The binder covered a largely helical surface of holo-[acyl-carrier-protein] synthase from a Verrucomicrobiales bacterium, where aromatic and aliphatic side chains lay between several arginines and a glycine-rich loop. All structures and binding effects were computed, not measured, and may be mistaken.

Target sequence, possibly one domain of the protein: MIVGTGLDIIDVERVRAIHQRWGDRFLSRFLGDAEKAYFCAAADPAPGIAARFAAKEAVSKALGTGIGGRVGWHDIEIANEPSGRPNVTLQAGALEVLQELGGRQVLISLSHSQGQAAAMAVIEG

Starting minibinder, 66 residues: NPPPLTSIAQLIMIDAVLEIAEKYGPDSDEEERMFIEFYKLRGKVDPDDPEAVKRAAERIAKEIQQ

Backbone model:
């Protein structure tokens, strides 16, 4: 049963510009250390960074909260399985909201095309 | 409840907060106040109008620096 959905689209070049300006300080606002390490060896990390930003926004929309109140950026962790498939782990306020919705897990899909990154989130309950 | 800020509004906020943190230091009271004031903009500024969001961020930054 689907109990929530979210979708977000973001401009990769806007993310690239802010990342070029602030570096790690920008990433630390919305990514944890493990998430940042994923981009350590990337030749051009901006599309992947933008996709992670969009993914956390999409998850927060699926939860019905957005980012800022009960759900913070760091409540949502995105990692890749060995297969390359992205997965989501929720903690703190985000996990509490998931449980209140009767949600069992969060599934995401990421993509980018023509300078945009997109993410969708589905909450299965 | 006011709608959440959009992705573009969030990026504008992060950029503005980082400018404050550069000036006053990370973990400063000014940085934290910037976040709080930006969150209060929900429902008060059109989040799909990046120039309106940017003007609001600039106004907040000026007030914090007084």
């Amino acid at each position: 049963m689907i109990v929530g959905t979210g979708l977000d689209i973001i401009d990769v070049e806007r993310v690239r510009a802010i990342h070029q300006r602030w570096g790690d300080r920008f990433l630390s606002r919305f990514l944890g250390d493990a998430e940042k390490a994923y981009f350590c060896a990337a030749a051009d990390p901006a599309p992947g960074i933008a996709a992670r930003f969009a993914a956390k926004e999409a998850v927060s929309k699926a939860l019905g909260t957005g980012i800022g109140g009960r759900v913070g950026w760091h409540d949502i962790e995105i990692a890749n399985e060995p297969s390359g498939r992205p997965n989501v782990t929720l903690q703190a306020g985000a996990l509490e909201v998931l449980q209140e919705l009767g949600g069992r897990q969060v599934l995401i899909s990421l993509s980018h095309s023509q300078g945009q990154a997109a993410a969708m989130a589905v909450i299965e309950g | 409840n006011p709608p959440p800020l959009t992705s573009i509004a969030q990026l504008i906020m992060i950029d503005a907060v980082l400018e404050i943190a550069e000036k006053y230091g990370p973990d400063s009271d000014e940085e934290e106040r910037m976040f709080i004031e930006f969150y209060k903009l929900r429902g008060k500024v059109d989040p799909d109008d990046p120039e309106a969001v940017k003007r609001a961020a600039e106004r907040i930054a000026k007030e914090i620096q007084q």

The binder's first helix laid Leu11, Ile14 and Leu18 against target Phe26 and its neighbors, while its second helix reached target Arg29 and the loop. Each mutant was built on the best binder so far, called the template, and compared with it.

The first mutant changed Leu18 to Met, Glu19 to Asp and Glu22 to Lys. All three positions touched target Trp22; the leucine also met target Arg25, Phe26 and Arg29, and Glu19 paired with target Arg21. Predicted affinity fell. The salt bridge survived, but methionine missed target Phe26, perhaps leaving that ring less well covered.

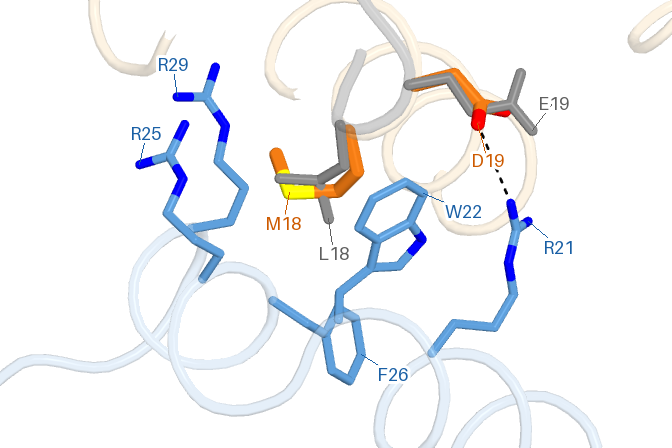
Leu18 to Met and Glu19 to Asp near target Arg21, Trp22 and Phe26, with old side chains gray, new ones orange and the target blue. The close-ups each come from a single predicted structure, whose polar contacts are dashed; some don't hold up in repeat predictions, and the text doesn't count them.

Ala21 to Leu and Glu22 to Tyr enlarged residues that grazed target Arg25 and Arg29 and rested on target Trp22, respectively. The pair was computed to be strongly unfavorable. Neither found a new partner, and binder Gln10 lost its hydrogen bond to the target Ile67 backbone, suggesting that the bulk shifted the helix.

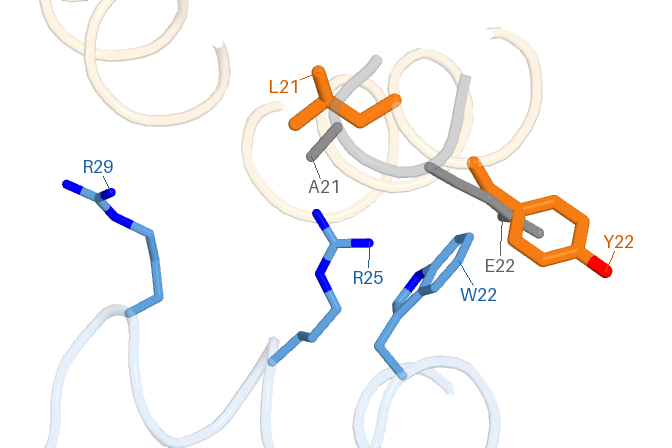
Ala21 to Leu and Glu22 to Tyr beside target Trp22, Arg25 and Arg29.

Pro4 to Lys, Leu5 to Phe and Ile14 to Leu came together. The proline lay on target Gly66, Leu5 brushed target Glu57, and Ile14 contacted target Phe26, Arg29 and Phe53. This was a far poorer predicted binder. Both loop positions lost contact, and Leu14 retained only target Phe53, possibly because leucine branches farther from the backbone.

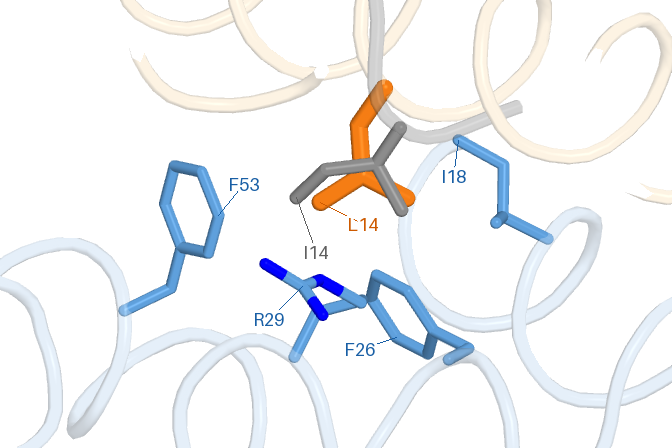
Ile14 to Leu among target Phe26, Arg29 and Phe53.

Ile14 to Leu was also combined with Gln10 to Glu and Tyr39 to Phe. Besides bonding to the loop, Gln10 touched target Phe53 and Trp73; Tyr39 covered target Gly68 and Gly69. The mutant scored below the template. Glu10 sat near target Glu57, probably repelling it, while Leu14 lost both target phenylalanines and Phe39 left the loop.

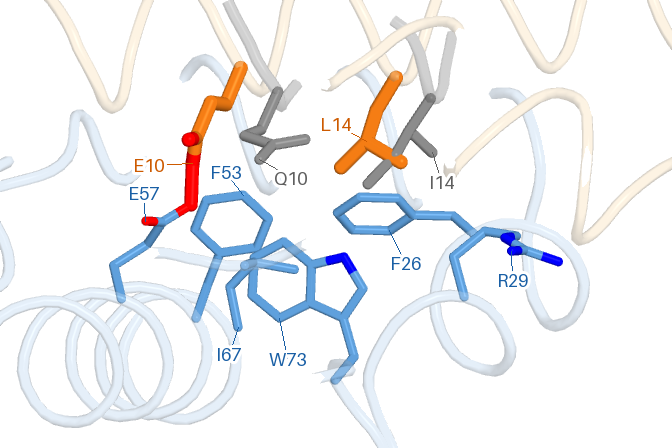
Gln10 to Glu and Ile14 to Leu near target Phe26, Phe53, Glu57 and Trp73.

Asp15 to Met, Leu18 to Trp, Glu22 to Tyr and Phe35 to Ala followed. Asp15 bonded to target Arg21 and Trp22, positions 18 and 22 flanked that tryptophan, and Phe35 leaned on target Arg29. Predicted affinity fell sharply. No reliable bound arrangement emerged, though lost polar bonds and crowding were plausible causes.

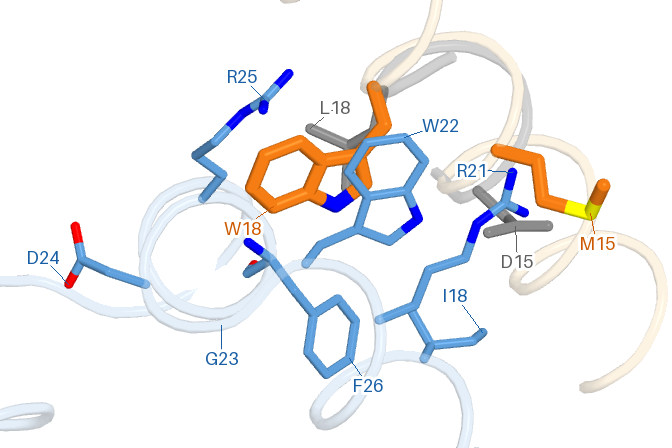
Leu18 to Trp and Asp15 to Met, overlaid on the template's pose near target Arg21, Trp22 and Phe26.

Ile12 to Val, Ile14 to Val and Glu31 to Asp each removed one carbon. Ile12 had no lasting target contact, Ile14 met the two target phenylalanines, and Glu31 formed a salt bridge with target Arg29. The set was predicted to weaken binding greatly. The binder's placement became uncertain; the shorter side chains may have fallen short of their partners.

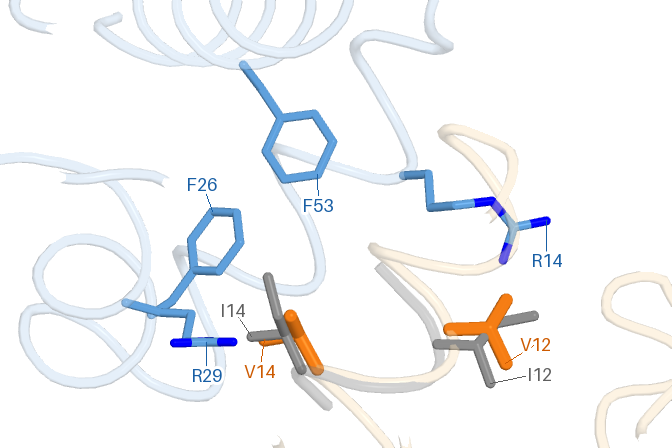
Ile14 to Val and Ile12 to Val with target Arg14, Phe26, Arg29 and Phe53.

Leu18 to Met returned with Glu31 to His, replacing two residues that contacted target Arg29. The result was a poorer predicted binder. Methionine again missed target Phe26, and histidine, lacking a negative charge, only skimmed the arginine. Either loss could have contributed.

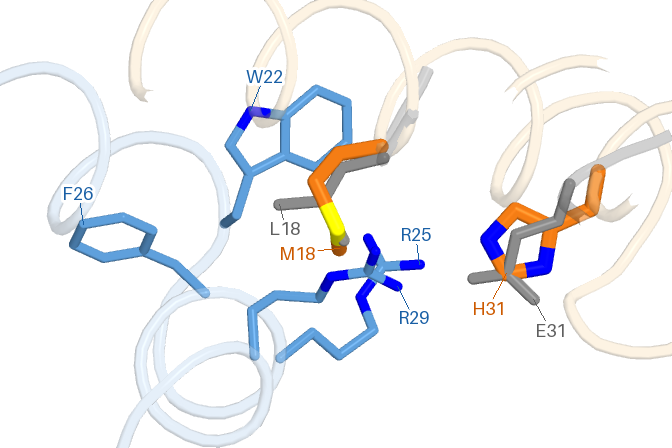
Leu18 to Met and Glu31 to His beside target Trp22, Phe26 and Arg29.

Gln10 to Glu, Glu31 to Met and Phe35 to Gln altered the hydrogen bond donor to target Ile67 and two partners of target Arg29. They were computed to be unfavorable. Met31 and Gln35 hardly reached the arginine, and Glu10 again brought a likely unwelcome negative charge near target Glu57.

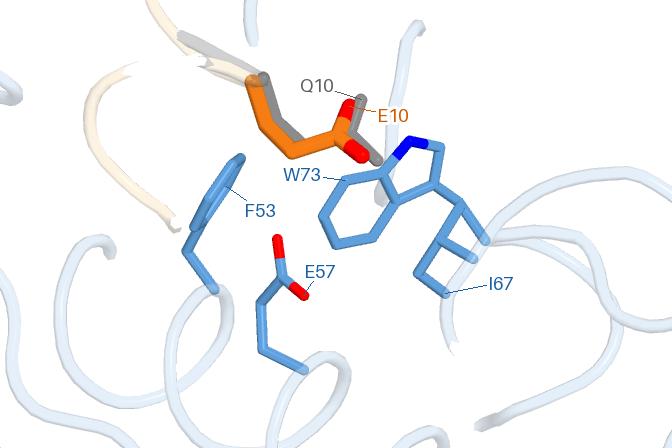
Gln10 to Glu among target Phe53, Glu57, Ile67 and Trp73.

Another mutant carried Gln10 to Tyr, Ile12 to Pro, Leu18 to Val and Glu19 to Asp. Ile12 lay off the interface, while the others reached target Trp73, Phe26 and Arg21, respectively. It scored far below the template. No dependable complex was modelled, but a mid-helix proline, which lacks a backbone hydrogen bond donor, was one suspect.

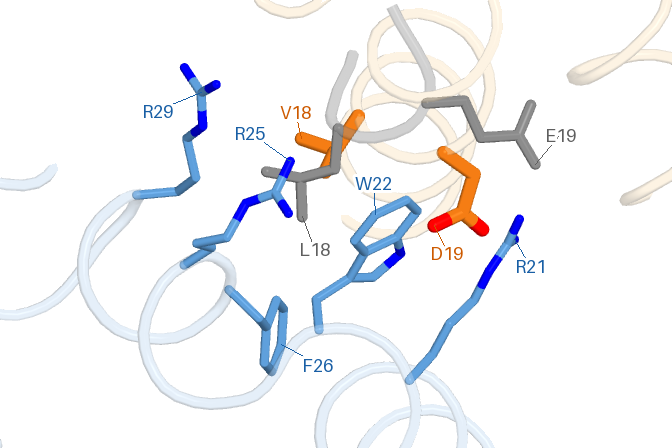
Leu18 to Val and Glu19 to Asp, overlaid on the template's pose near target Arg21, Trp22 and Phe26.

Gln10 to Asn, Phe35 to Tyr and Lys44 to Arg changed the amide beside target Ile67, the ring on target Arg29 and a loop residue without a target partner. Predicted affinity rose, and this mutant became the template. Asn10 stayed on target Trp73 and exchanged the loop bond for one to target Glu57, while Tyr35 only grazed the arginine. A neutral donor plausibly suited the nearby acid, although no mutation was tested alone.

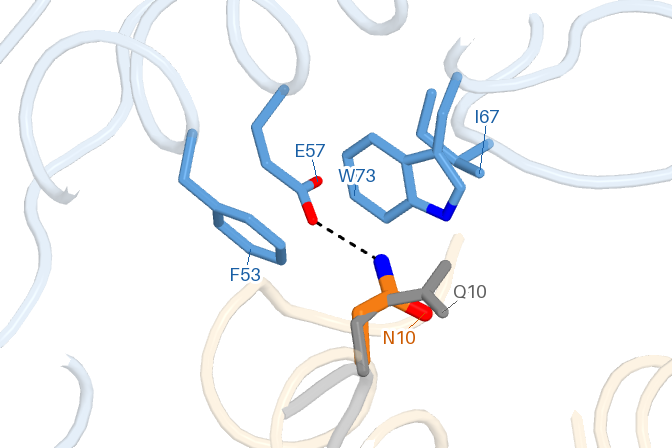
Gln10 to Asn among target Phe53, Glu57, Ile67 and Trp73.

Next came Leu5 to Val, Ile14 to Val, Leu18 to Ile and Tyr39 to His. Leu5 skirted target Glu57, Ile14 and Leu18 shared target Phe26 and Arg29, and Tyr39 lay on the loop glycines. The combination was computed to be highly unfavorable. His39 bonded to the target Ile67 backbone, but Ile18 lost target Arg29 and Val14 lost target Phe53 and Trp73, suggesting underfilled packing.

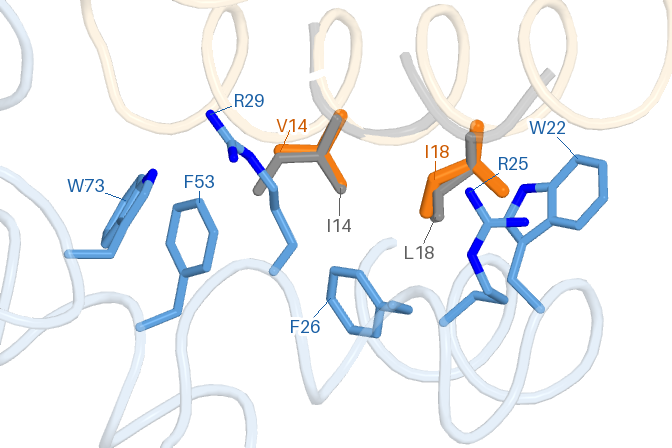
Leu18 to Ile and Ile14 to Val against target Phe26, Arg29, Phe53 and Trp73.

Ile8 to Leu and Pro50 to Ala replaced two residues that only brushed target Arg14. They were predicted to strengthen binding, and both were carried forward. Ala50 remained marginal, whereas Leu8 settled against the arginine, whose carbon stem can offer a nonpolar surface. That contact may have helped, though alanine could also have steadied the third helix.

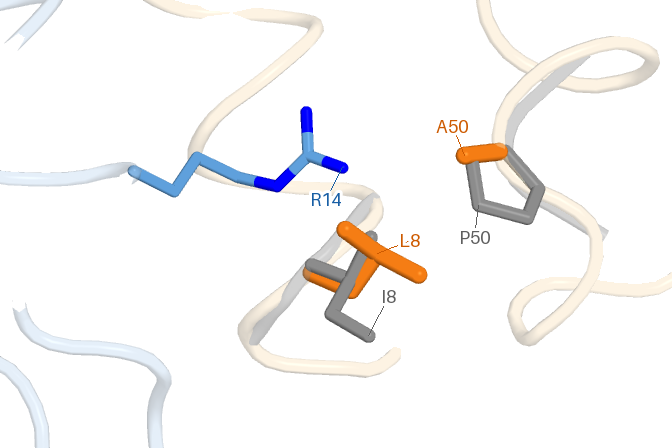
Ile8 to Leu and Pro50 to Ala beside target Arg14.

Met13 to Leu, Ala21 to Ser and Met34 to Leu were then introduced. Met13 rested on target Trp73, Ala21 grazed target Arg29, and Met34 had no steady partner on the target. The mutant scored below the template. Positions 13 and 14 both lost the tryptophan, hinting that methionine's reach had been useful.

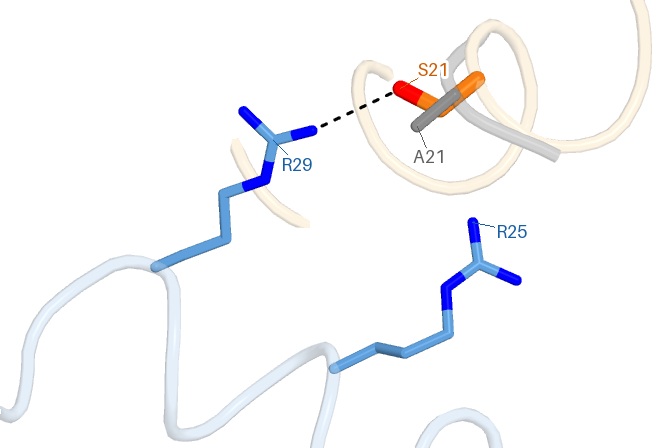
Ala21 to Ser near target Arg25 and Arg29.

Met13 to Arg, Glu19 to Asp, Glu31 to Gln and Tyr39 to Gln affected contacts with target Trp73, Arg21, Arg29 and the loop glycines, respectively. Predicted affinity fell steeply. With no trustworthy pose, the cause stayed unclear, although the binder had become less negative toward an arginine-rich surface.

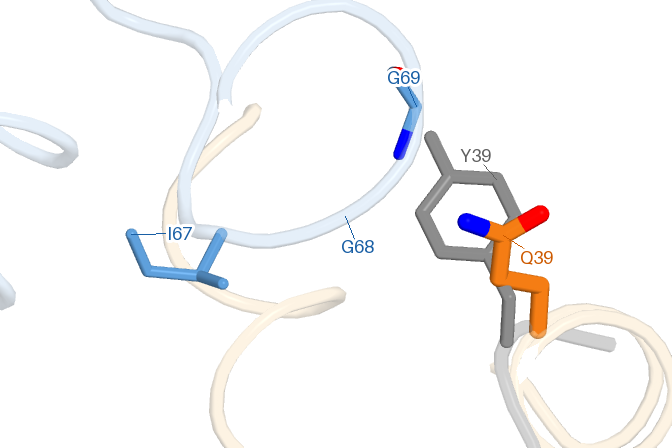
Tyr39 to Gln, overlaid on the template's pose beside target Ile67, Gly68 and Gly69.

Pro26 to Phe, Pro47 to Val, Ala52 to Ser and Ala57 to Val involved loop and third-helix residues with no stable target contacts. The mutant was a better predicted binder and became the template. The new side chains also stayed off the target, so any effect was presumably indirect. Binder Glu31 paired with target Arg25, and binder Glu32 and Tyr35 engaged target Arg29, while a few first-helix contacts lapsed.

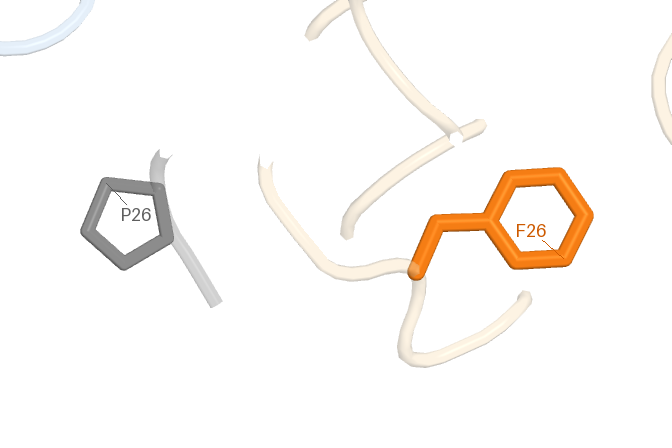
Pro26 to Phe, with the old binder overlaid on the new pose and no target residue close enough to draw.

Leu8 to Met and Leu18 to Tyr replaced one leucine on target Arg14 and another on target Trp22, Arg25 and Phe26. Together they were predicted to weaken binding. Met8 scarcely met its arginine, and Tyr18 bonded to the target Arg25 backbone but lost target Phe26. The polar gain apparently did not repay the lost packing.

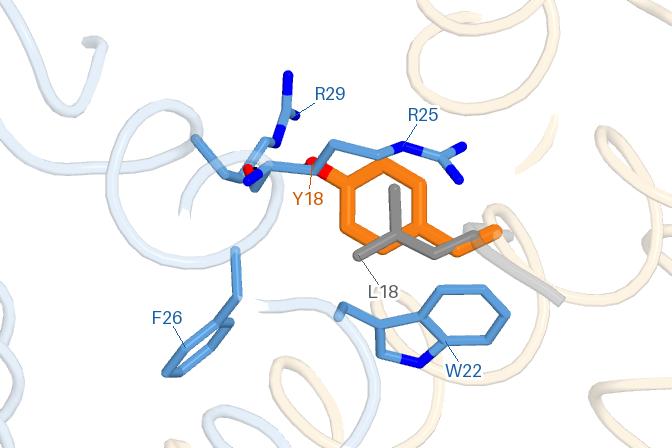
Leu18 to Tyr among target Trp22, Arg25, Phe26 and Arg29.

Ile14 to Leu was tried with Ala16 to Ser and Lys54 to Arg. Only the isoleucine held the target, at Phe26, Arg29 and Phe53. This was a poorer predicted binder. Leucine let go of target Phe53, once more failing to span both rings, and serine may also have destabilized the helix.

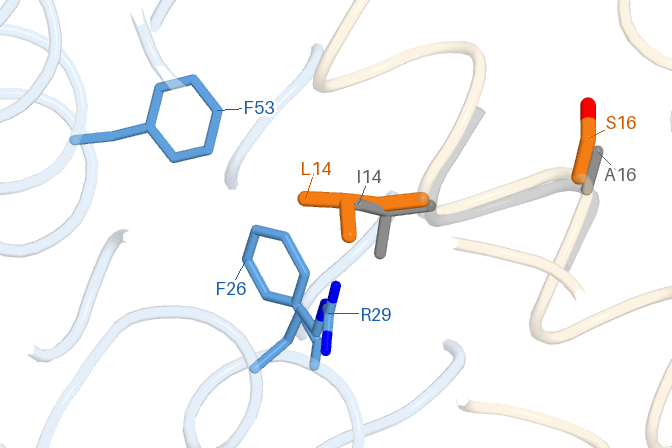
Ile14 to Leu and Ala16 to Ser near target Phe26, Arg29 and Phe53.

Leu8 to Lys, Asn10 to Gln and Tyr35 to Phe changed the partners of target Arg14, Glu57 and Arg29, respectively. Predicted affinity was about the same, and the template was kept. Lys8 still lay against its arginine despite their like charges, Gln10 regained the target Ile67 bond, and Phe35 held target Arg29. These substitutions were either tolerated or offset one another.

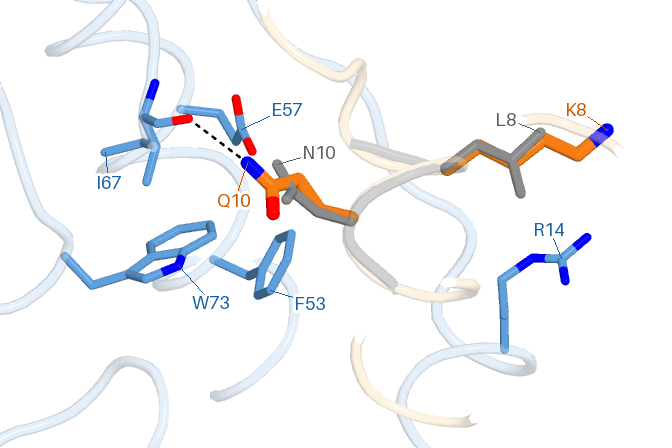
Asn10 to Gln and Leu8 to Lys near target Arg14, Glu57, Ile67 and Trp73.

The best design carried Ile8 to Leu, Gln10 to Asn, Pro26 to Phe, Phe35 to Tyr, Lys44 to Arg, Pro47 to Val, Pro50 to Ala, Ala52 to Ser and Ala57 to Val. It was a far better predicted binder than the start, with a confidently modelled interface.

Final sequence: NPPPLTSLANLIMIDAVLEIAEKYGFDSDEEERMYIEFYKLRGRVDVDDAESVKRAVERIAKEIQQ

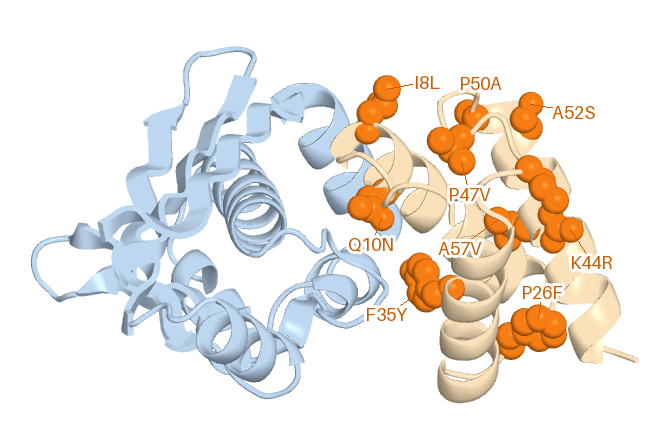
The final complex, with the target pale blue, the binder pale orange and side chains that differ from the start as orange spheres.

The predictions favored a nonpolar center of binder Leu11, Ile14 and Leu18 over target Phe26, Phe53 and Trp22. Leu11 was never varied, but every mutant replacing either of the other two fared worse, always alongside other mutations. Binder position 10 suited a neutral amide, Asn or Gln, and position 8 a chain long enough to lie along target Arg14.

Around that center, the predictions favored binder acids at 15 and 19 for target Arg21 and at 31 and 32 for target Arg25 and Arg29. They also favored an aromatic ring at binder position 35 and tyrosine at 39, over the target's glycine loop. Changes to avoid included an acid facing target Glu57, added bulk at binder positions 21 and 22, loss of the charge at 31, and proline within the first helix.